# Editing a nanobody against a Piscirickettsia phosphate-binding protein

The target is the phosphate ABC transporter substrate-binding protein from Piscirickettsia.

Target sequence: MKHLKTYALKLAFISFAIAPCSTVWAQSYEVIVNPINQMQPLSKGALQQLFLKQRTIAGYQIKSDGNKHLFNLIPIDNQSSESYQGFYLALMGWGISQVNTYWNNKRFSGSSLIPQGLANTQQVINYVAKHQAAISYIPIEDDSSQIRALQIIQ

Starting nanobody, numbered sequentially: QVQLVETGGGLVQAGGSLRLSCAASGNISRFGLVGWFRQAPGKQRELVAAINSSGNTQYADSVKGRFTISRDNTKGSVYLQMNSLKPEDTAVYYCAADSGSLFHLKFEYWGRGTQVTVSS

Structure prediction before any mutation:
């Protein structure tokens, strides 16, 4: 019934969007996983390590017999320029040049750790909805019932 | 020692509804994962629905759209609302709880079960 009252909700909130040049965090991001993935919330540090490909982290689904079936998370970058730059700035305090330097150093090591990415938010949503192990991020205003938000704790 | 107690089972006509409740001897909110399972005579016990501490749910295909799992962390209870019941839903229903940790692959704690019988 009424999520259309999202308009009523925006009434309750909006004040941040109006602050002229003082709001560096106008864009909020949501970390998303496949709906089958029952993993617990991640810490911010674990999320950093995962997206920098420094750490393997498992998610899981519950099988019909009640057993957890584990899978390694596959981090997917959202390469729309706003989302890519905004996510790494929010997560690590890194500007785009620091991000590029990090990945360039990884490439010089001959690493197969080159990050996977998709061009835009809709491609990210579609991929995460279809792949049990995928983890990515989207602007919170682009949320979708096809995926689920993963809580990130400090 | 943790005890889980199911209530709300019984006999109901096809198309009817029941609400099962699960309470823990401690607070159910301490468990990262709570599930409802069922076992019909001669069949393997199967997952019906699960809910984690973040409120994310999972349902068996046979019950999607008809059953709803929820938790009330204030009361320390987990519920299974069962609507549009069919005779094939007849089973003993078990509540189970787990830390959500990856150190255990199976649910750690189980209730004794409550009978649900759906008559045609």
């Amino acid at each position: 019934m009424k999520h259309l009252k999202t308009y009523a909700l925006k009434l309750a909130f909006i004040s941040f969007a109006i602050a002229p040049c003082s709001t560096v965090w106008a864009q909020s991001y949501e970390v998303i996983v496949n709906p089958i993935n029952q993993m617990q919330p991640l810490s911010k540090g674990a999320l950093q390590q995962l997206f920098l490909k420094q750490r393997t982290i498992a998610g899981y689904q519950i099988k019909s017999d009640g057993n957890k079936h584990l899978f390694n998370l596959i981090p997917i970058d959202n390469q729309s320029s706003e989302s890519y730059q905004g996510f790494y700035l929010a997560l690590m305090g890194w500007g785009i040049s620091q991000v590029n330097t990090y990945w360039n150093n990884k490439r010089f090591s001959g690493s197969s750790l080159i990050p996977q990415g998709l061009a835009n938010t809709q491609q990210v949503i579609n991929y995460v909805a279809k792949h049990q192990a995928a983890i990515s991020y989207i602007p919170i205003e682009d949320d979708s019932s096809q995926i689920r938000a993963l809580q990130i704790i400090q | 020692q943790v005890q889980l107690v199911e209530t709300g089972g019984g006999l109901v006509q096809a198309g009817g509804s029941l609400r099962l409740s699960c309470a823990a001897s401690g607070n159910i909110s301490r468990f990262g994962l709570v599930g409802w399972f069922r076992q019909a005579p001669g069949k393997q016990r199967e997952l019906v629905a699960a809910i984690n501490s973040s409120g994310n749910t999972q349902y068996a295909d046979s019950v999607k759209g008809r059953f709803t799992i929820s938790r009330d962390n204030t009361k320390g209870s987990v519920y299974l609302q069962m609507n549009s019941l069919k005779p094939e839903d007849t089973a003993v229903y078990y509540c189970a709880a787990d830390s959500g940790s990856l150190f255990h692959l199976k649910f750690e704690y189980w209730g004794r079960g409550t009978q649900v019988t759906v008559s045609s």

All structures and binding effects here are model predictions, not experimental findings.

## Step 1: N52S+D98E

Binder N52 in CDR2 hydrogen-bonds to the side chain and backbone of target Q38, while D98 in CDR3 forms a salt bridge with target K68. The variant is predicted to be a severely compromised binder. It cannot be placed reliably on the target. Serine may fall short of Q38, or the longer glutamate may misplace its charge.

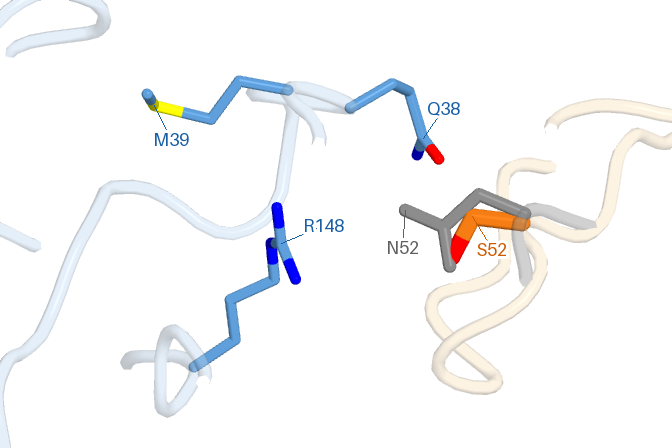
N52S overlaid on the incumbent's pose, with the old side chain gray, the new one orange, and target Q38, M39 and R148 blue. Only one of the repeated predictions is pictured each time, with dashes for its possible hydrogen bonds; the discussion ignores those that don't recur across predictions.

## Step 2: N52L+D98S+L105F

Alongside the same pair, this changes CDR3 residue L105, which pairs backbones with target K68 and rests against target L70. In the model, the combination sharply impairs binding. No dependable pose emerges. Losing the polar groups facing Q38 and K68 could explain that, as could the bulkier ring.

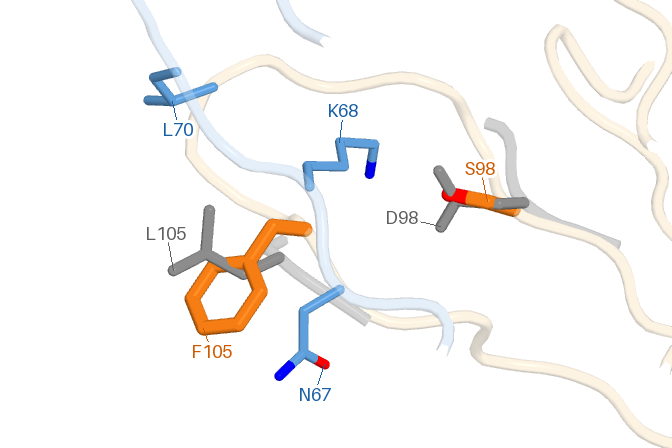
L105F and D98S overlaid on the incumbent's pose, near target N67, K68 and L70.

## Step 3: D98L

Here only the binder's salt-bridge partner for target K68 changes. Versus the incumbent, the variant is expected to be far weaker. Its placement is uncertain. Leucine is similar to aspartate in shape but cannot balance the lysine's charge, so this single edit suggests the salt bridge helps anchor CDR3.

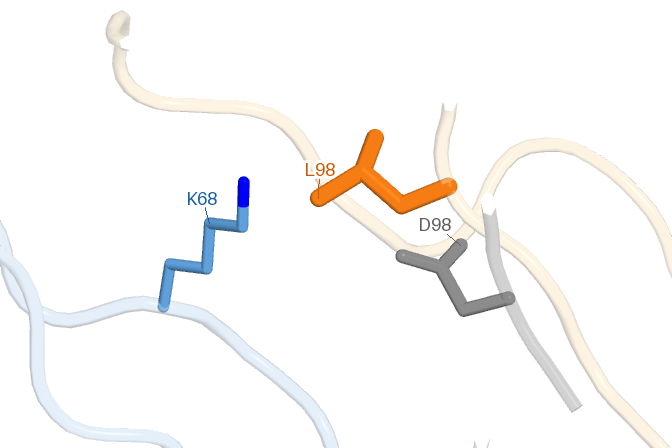
D98L beside target K68.

## Step 4: N52T+G100V

Binder N52 bonds to target Q38, and G100 in CDR3 only grazes target Q40, Y60 and K68. The variant behaves as a much poorer binder in the prediction. It has no clear docking position. Threonine may miss Q38, or valine may restrict a loop that needs glycine's flexibility.

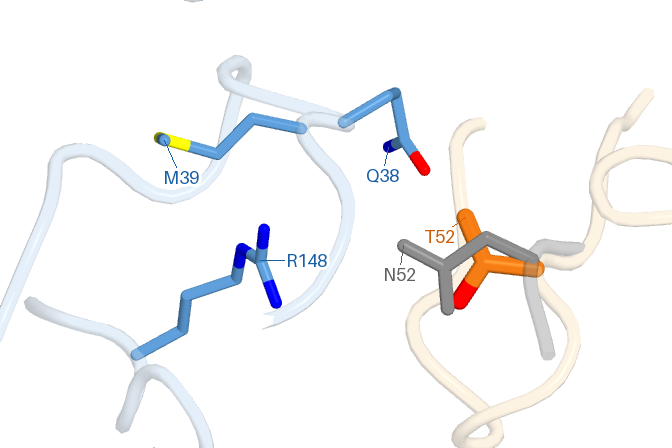
N52T overlaid on the incumbent's pose, near target Q38, M39 and R148.

## Step 5: N56M+Q58V

In CDR2, N56 hydrogen-bonds to target Q38 and leans on target R148. Binder Q58 contacts target I36 and bonds to the backbone of target I62. Modeled together, the edits appear to weaken binding greatly. The pose is unresolved, plausibly because neither hydrophobic replacement can make the original amide's hydrogen bonds.

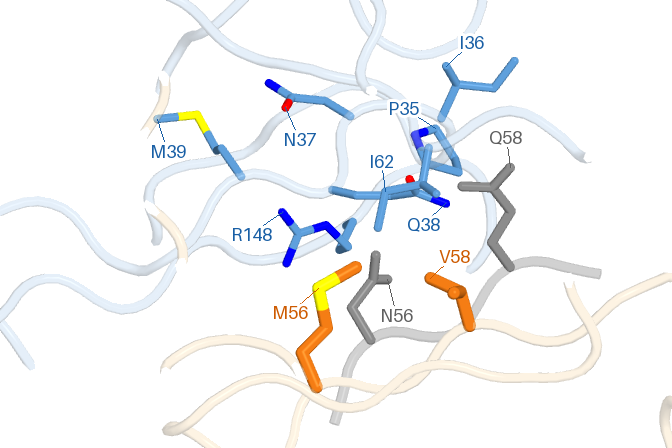
N56M and Q58V with target residues including I36, Q38, I62 and R148.

## Step 6: D98N+S99G+L105R

In CDR3, D98 pairs with target K68, the S99 backbone bonds to target Q40, and L105 contacts target K68 and L70. Against the incumbent, predicted binding is far weaker. No trustworthy complex results. Removing an acid and adding arginine near a lysine looks electrostatically unfavorable, and glycine may also loosen the loop.

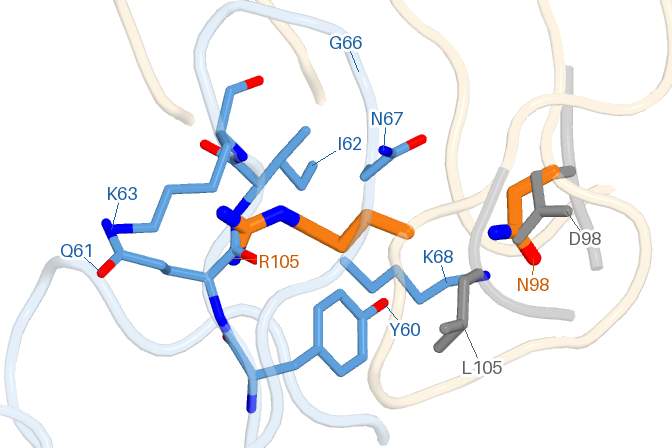
L105R and D98N overlaid on the incumbent's pose, with target residues including I62, K63 and K68.

## Step 7: L33V+H104N

Binder L33 in CDR1 sits against target I62, and the backbone of H104 in CDR3 bonds to target K68. The variant comes out as an improved binder in the model and becomes the incumbent.

N104 keeps the backbone bond, while V33 only brushes target Y60 and I62. Elsewhere, binder N56 gains a bond to the target P35 backbone, Q58 meets target I62, and L102 reaches target A58. The smaller side chains may let the loops settle differently, but neither edit can be credited alone.

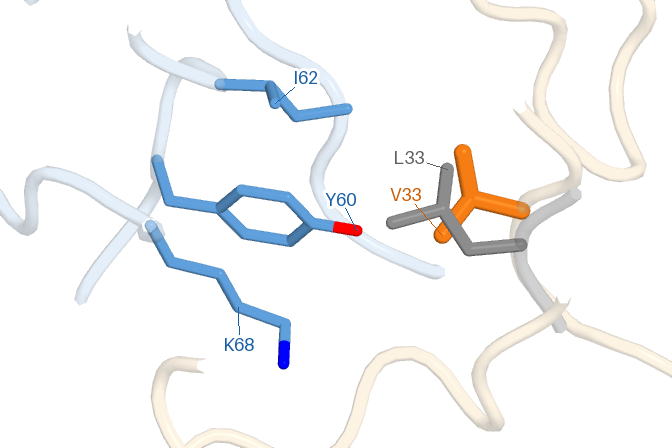
L33V near target Y60, I62 and K68.

## Step 8: V33L+N52S

Binder V33 lightly touches target Y60 and I62, and N52 bonds to target Q38. This pair is computed to impair binding heavily.

L33 now packs against Y60 and I62, but S52 holds no lasting contact. Binder N56 also loses its bond to target P35, and Q58 leaves target I36. Since leucine adds packing, the short serine is the likelier culprit.

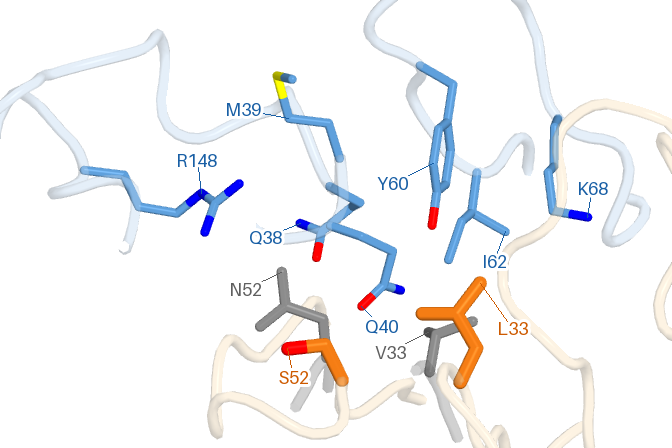
V33L and N52S with target residues including Q38, Y60 and I62.

## Step 9: S54D

Binder S54 in CDR2 lies at the fringe of target P41, R148 and Q151. Versus the incumbent, this variant is predicted to be the stronger binder, and it is carried forward.

D54 forms a salt bridge with R148 and rests against Q151. The charge pair apparently outweighs the loss of bonds from binder G32 and S53 to target Q40, and of Q58's packing against target I62. An acid suits this spot beside an arginine.

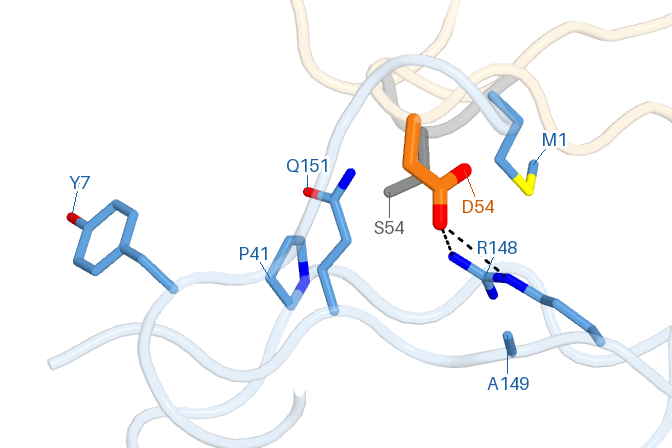
S54D with target residues including P41, R148 and Q151.

## Step 10: L102M

Binder L102 in CDR3 nestles against target A58 and Y60. The variant is modeled as a poorer binder.

Methionine keeps A58 but trades Y60 for target L70. Binder G32 and S53 regain their bonds to target Q40, while N52 loses its bond to the target Q38 backbone. Branched leucine probably fits the tyrosine better than flexible methionine does.

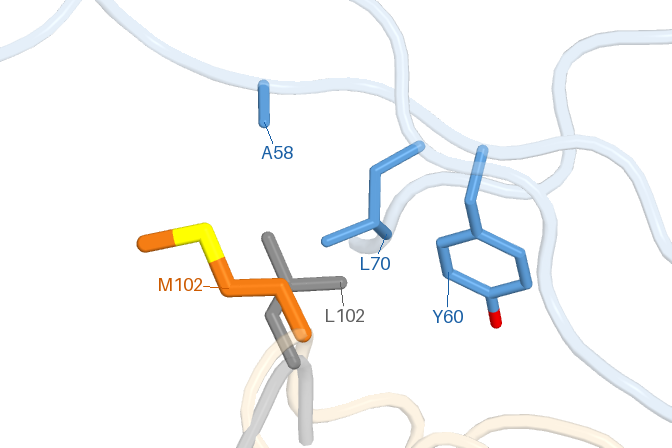
L102M among target A58, Y60 and L70.

## Step 11: N56Q+S99G+F107P

Binder N56 bonds to target P35 and Q38 and lies against R148. In CDR3, S99 skims target Q40 and F107 contacts target I62. The modeled effect is a steep drop in binding. The variant finds no convincing pose. Glutamine may overshoot asparagine's partners, or glycine and proline may distort CDR3.

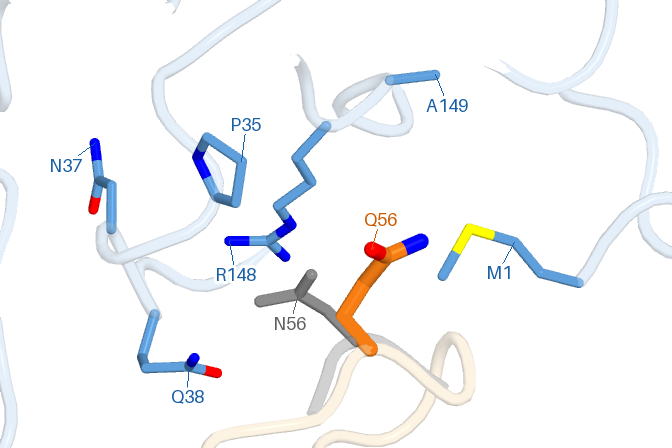
N56Q overlaid on the incumbent's pose, with target residues including P35, Q38 and R148.

## Step 12: Q58I

Binder Q58 touches target I36 and hydrogen-bonds to the target I62 backbone. Compared with the incumbent, the variant is expected to bind more weakly.

I58 packs against target Q38 and I62 but cannot make the side-chain hydrogen bond, and binder N56 loses its bond to Q38. Despite the nearby isoleucines, this position seems to need a polar tip.

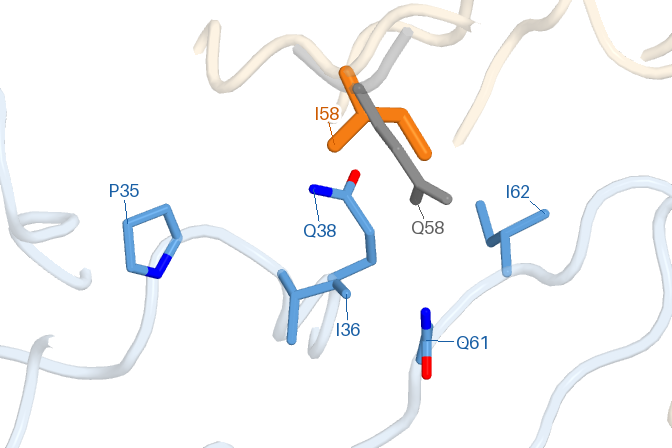
Q58I with target residues including I36, Q38 and I62.

## Step 13: N52L+N56T

Both binder asparagines bond to target Q38, and N56 also contacts target P35 and R148. The variant behaves as a compromised binder in the calculation.

L52 merely packs against Q38, and T56 bonds to R148 instead. Binder Q58 leaves target I36 to bond with Q38, and V33 closes on target I62. These substitutes apparently fall short of the original amide network.

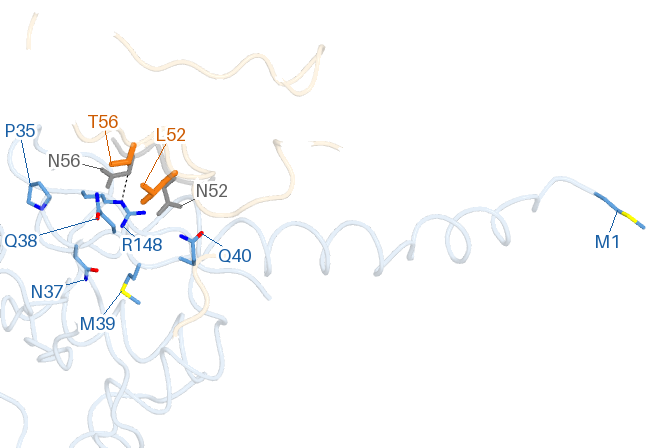
N56T and N52L with target residues including P35, Q38 and R148.

## Step 14: F107I

Binder F107 lies against target I62. The edit appears to leave modeled binding essentially unchanged, so the incumbent stays.

I107 keeps I62 and adds packing and a backbone bond with target G66. Framework L47 loses its hold on target S64, which binder F37 and R45 now contact. Binder V33 gains target I62, while N56 loses its bond to target Q38. The gains and losses seem to cancel.

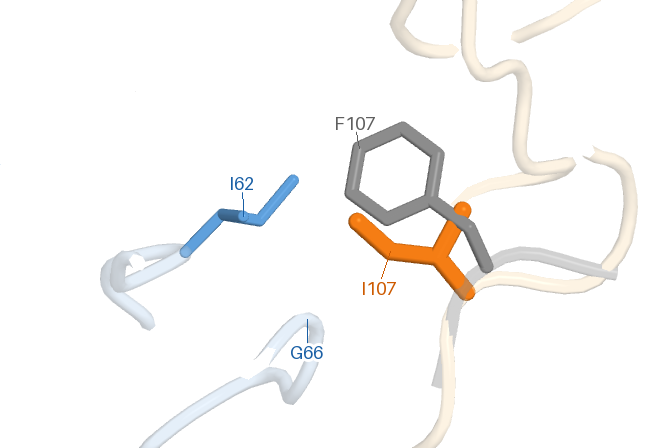
F107I beside target I62 and G66.

## Step 15: R30S+K106S

Binder R30 in CDR1 has no persistent target contact, and K106 in CDR3 only brushes target G66, N67 and K68. Versus the incumbent, this is predicted to be about as good a binder, and it is not kept. The serines are just as uninvolved, suggesting that neither long, basic side chain contributes much.

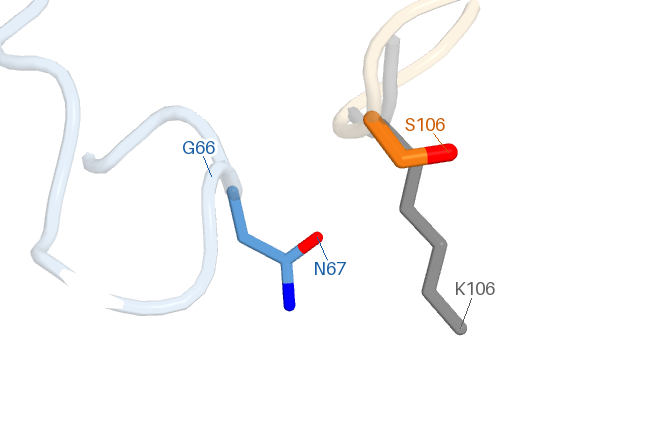
K106S near target G66 and N67.

## Step 16: N52T+D54L

Binder N52 bonds to target Q38, while D54 pairs with target R148 and touches Q151. The variant is a badly compromised binder in the prediction. Its position on the target is undetermined. Leucine cannot form the salt bridge and threonine lacks the amide, so CDR2 may lose its grip at both sites.

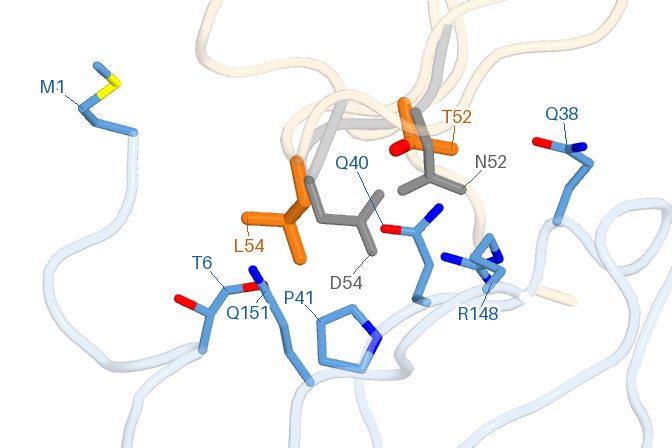
D54L and N52T with target residues including Q38, R148 and Q151.

## Step 17: G32A+V33L+F103E

In CDR1, G32 grazes target Q40 and V33 grazes target Y60 and I62. F103 in CDR3 makes no consistent contact. Together, the edits are predicted to enhance binding, and this variant becomes the incumbent.

L33 packs against Y60 and I62, and binder Q58 regains packing with I62, though L102 leaves target A58. A32 still only grazes Q40, and E103 stays clear. Fuller hydrophobic packing is a plausible explanation, but the edits are not tested separately. The result also supports suspecting N52S in step 8.

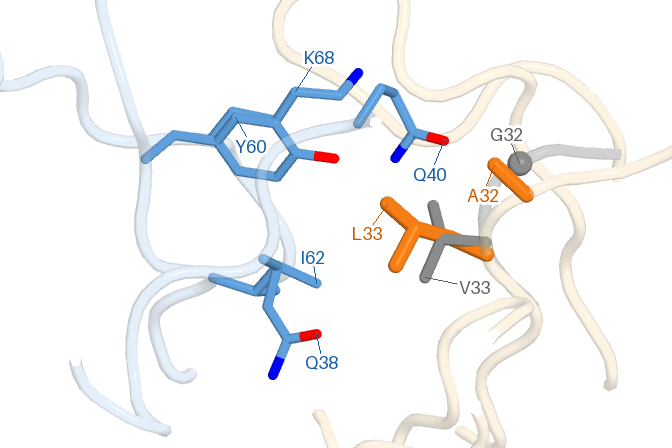
V33L and G32A with target residues including Q40, Y60 and I62.

## What this target wants

The best design is the step 17 variant, which carries G32A+S54D+F103E+H104N, with L33 restored. It is predicted to bind far better than the start, with a confidently modeled interface.

Final sequence: QVQLVETGGGLVQAGGSLRLSCAASGNISRFALVGWFRQAPGKQRELVAAINSDGNTQYADSVKGRFTISRDNTKGSVYLQMNSLKPEDTAVYYCAADSGSLENLKFEYWGRGTQVTVSS

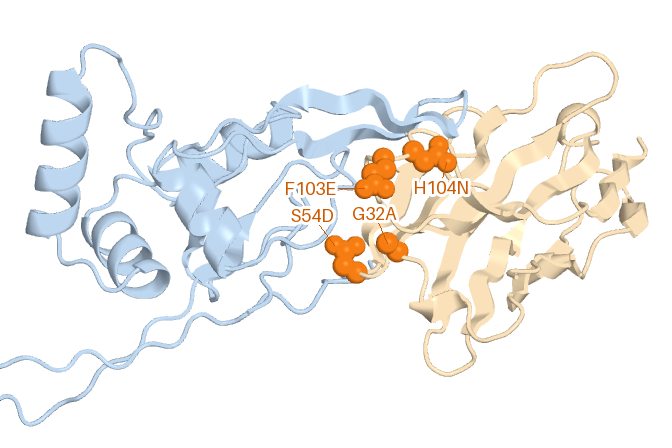
The final complex, with the target pale blue, the binder pale orange, and side chains that differ from the start as orange spheres.

The predictions favor aspartates at binder positions 98 and 54, facing target K68 and R148. Single edits support both. They also favor amides in CDR2: N52 and N56 around target Q38, and Q58 reaching the target I62 backbone. Every variant replacing one of these is predicted to bind more weakly, although only position 58 is tested alone.

Hydrophobic side chains cover target Y60, I62 and L70, supplied by binder L33, L47, L102, L105 and F107. Leucine is favored over methionine at 102, while isoleucine serves about equally at 107. Backbone bonds from binder S101, N104 and L105 to target K68, and from L47 to target S64, complete the interface, so preserving CDR3's shape looks prudent. Binder positions 30 and 106 appear tolerant.

The predictions argue against removing the acids, exchanging the CDR2 amides for hydrophobic or shorter side chains, and giving up binder L102's contact with target Y60.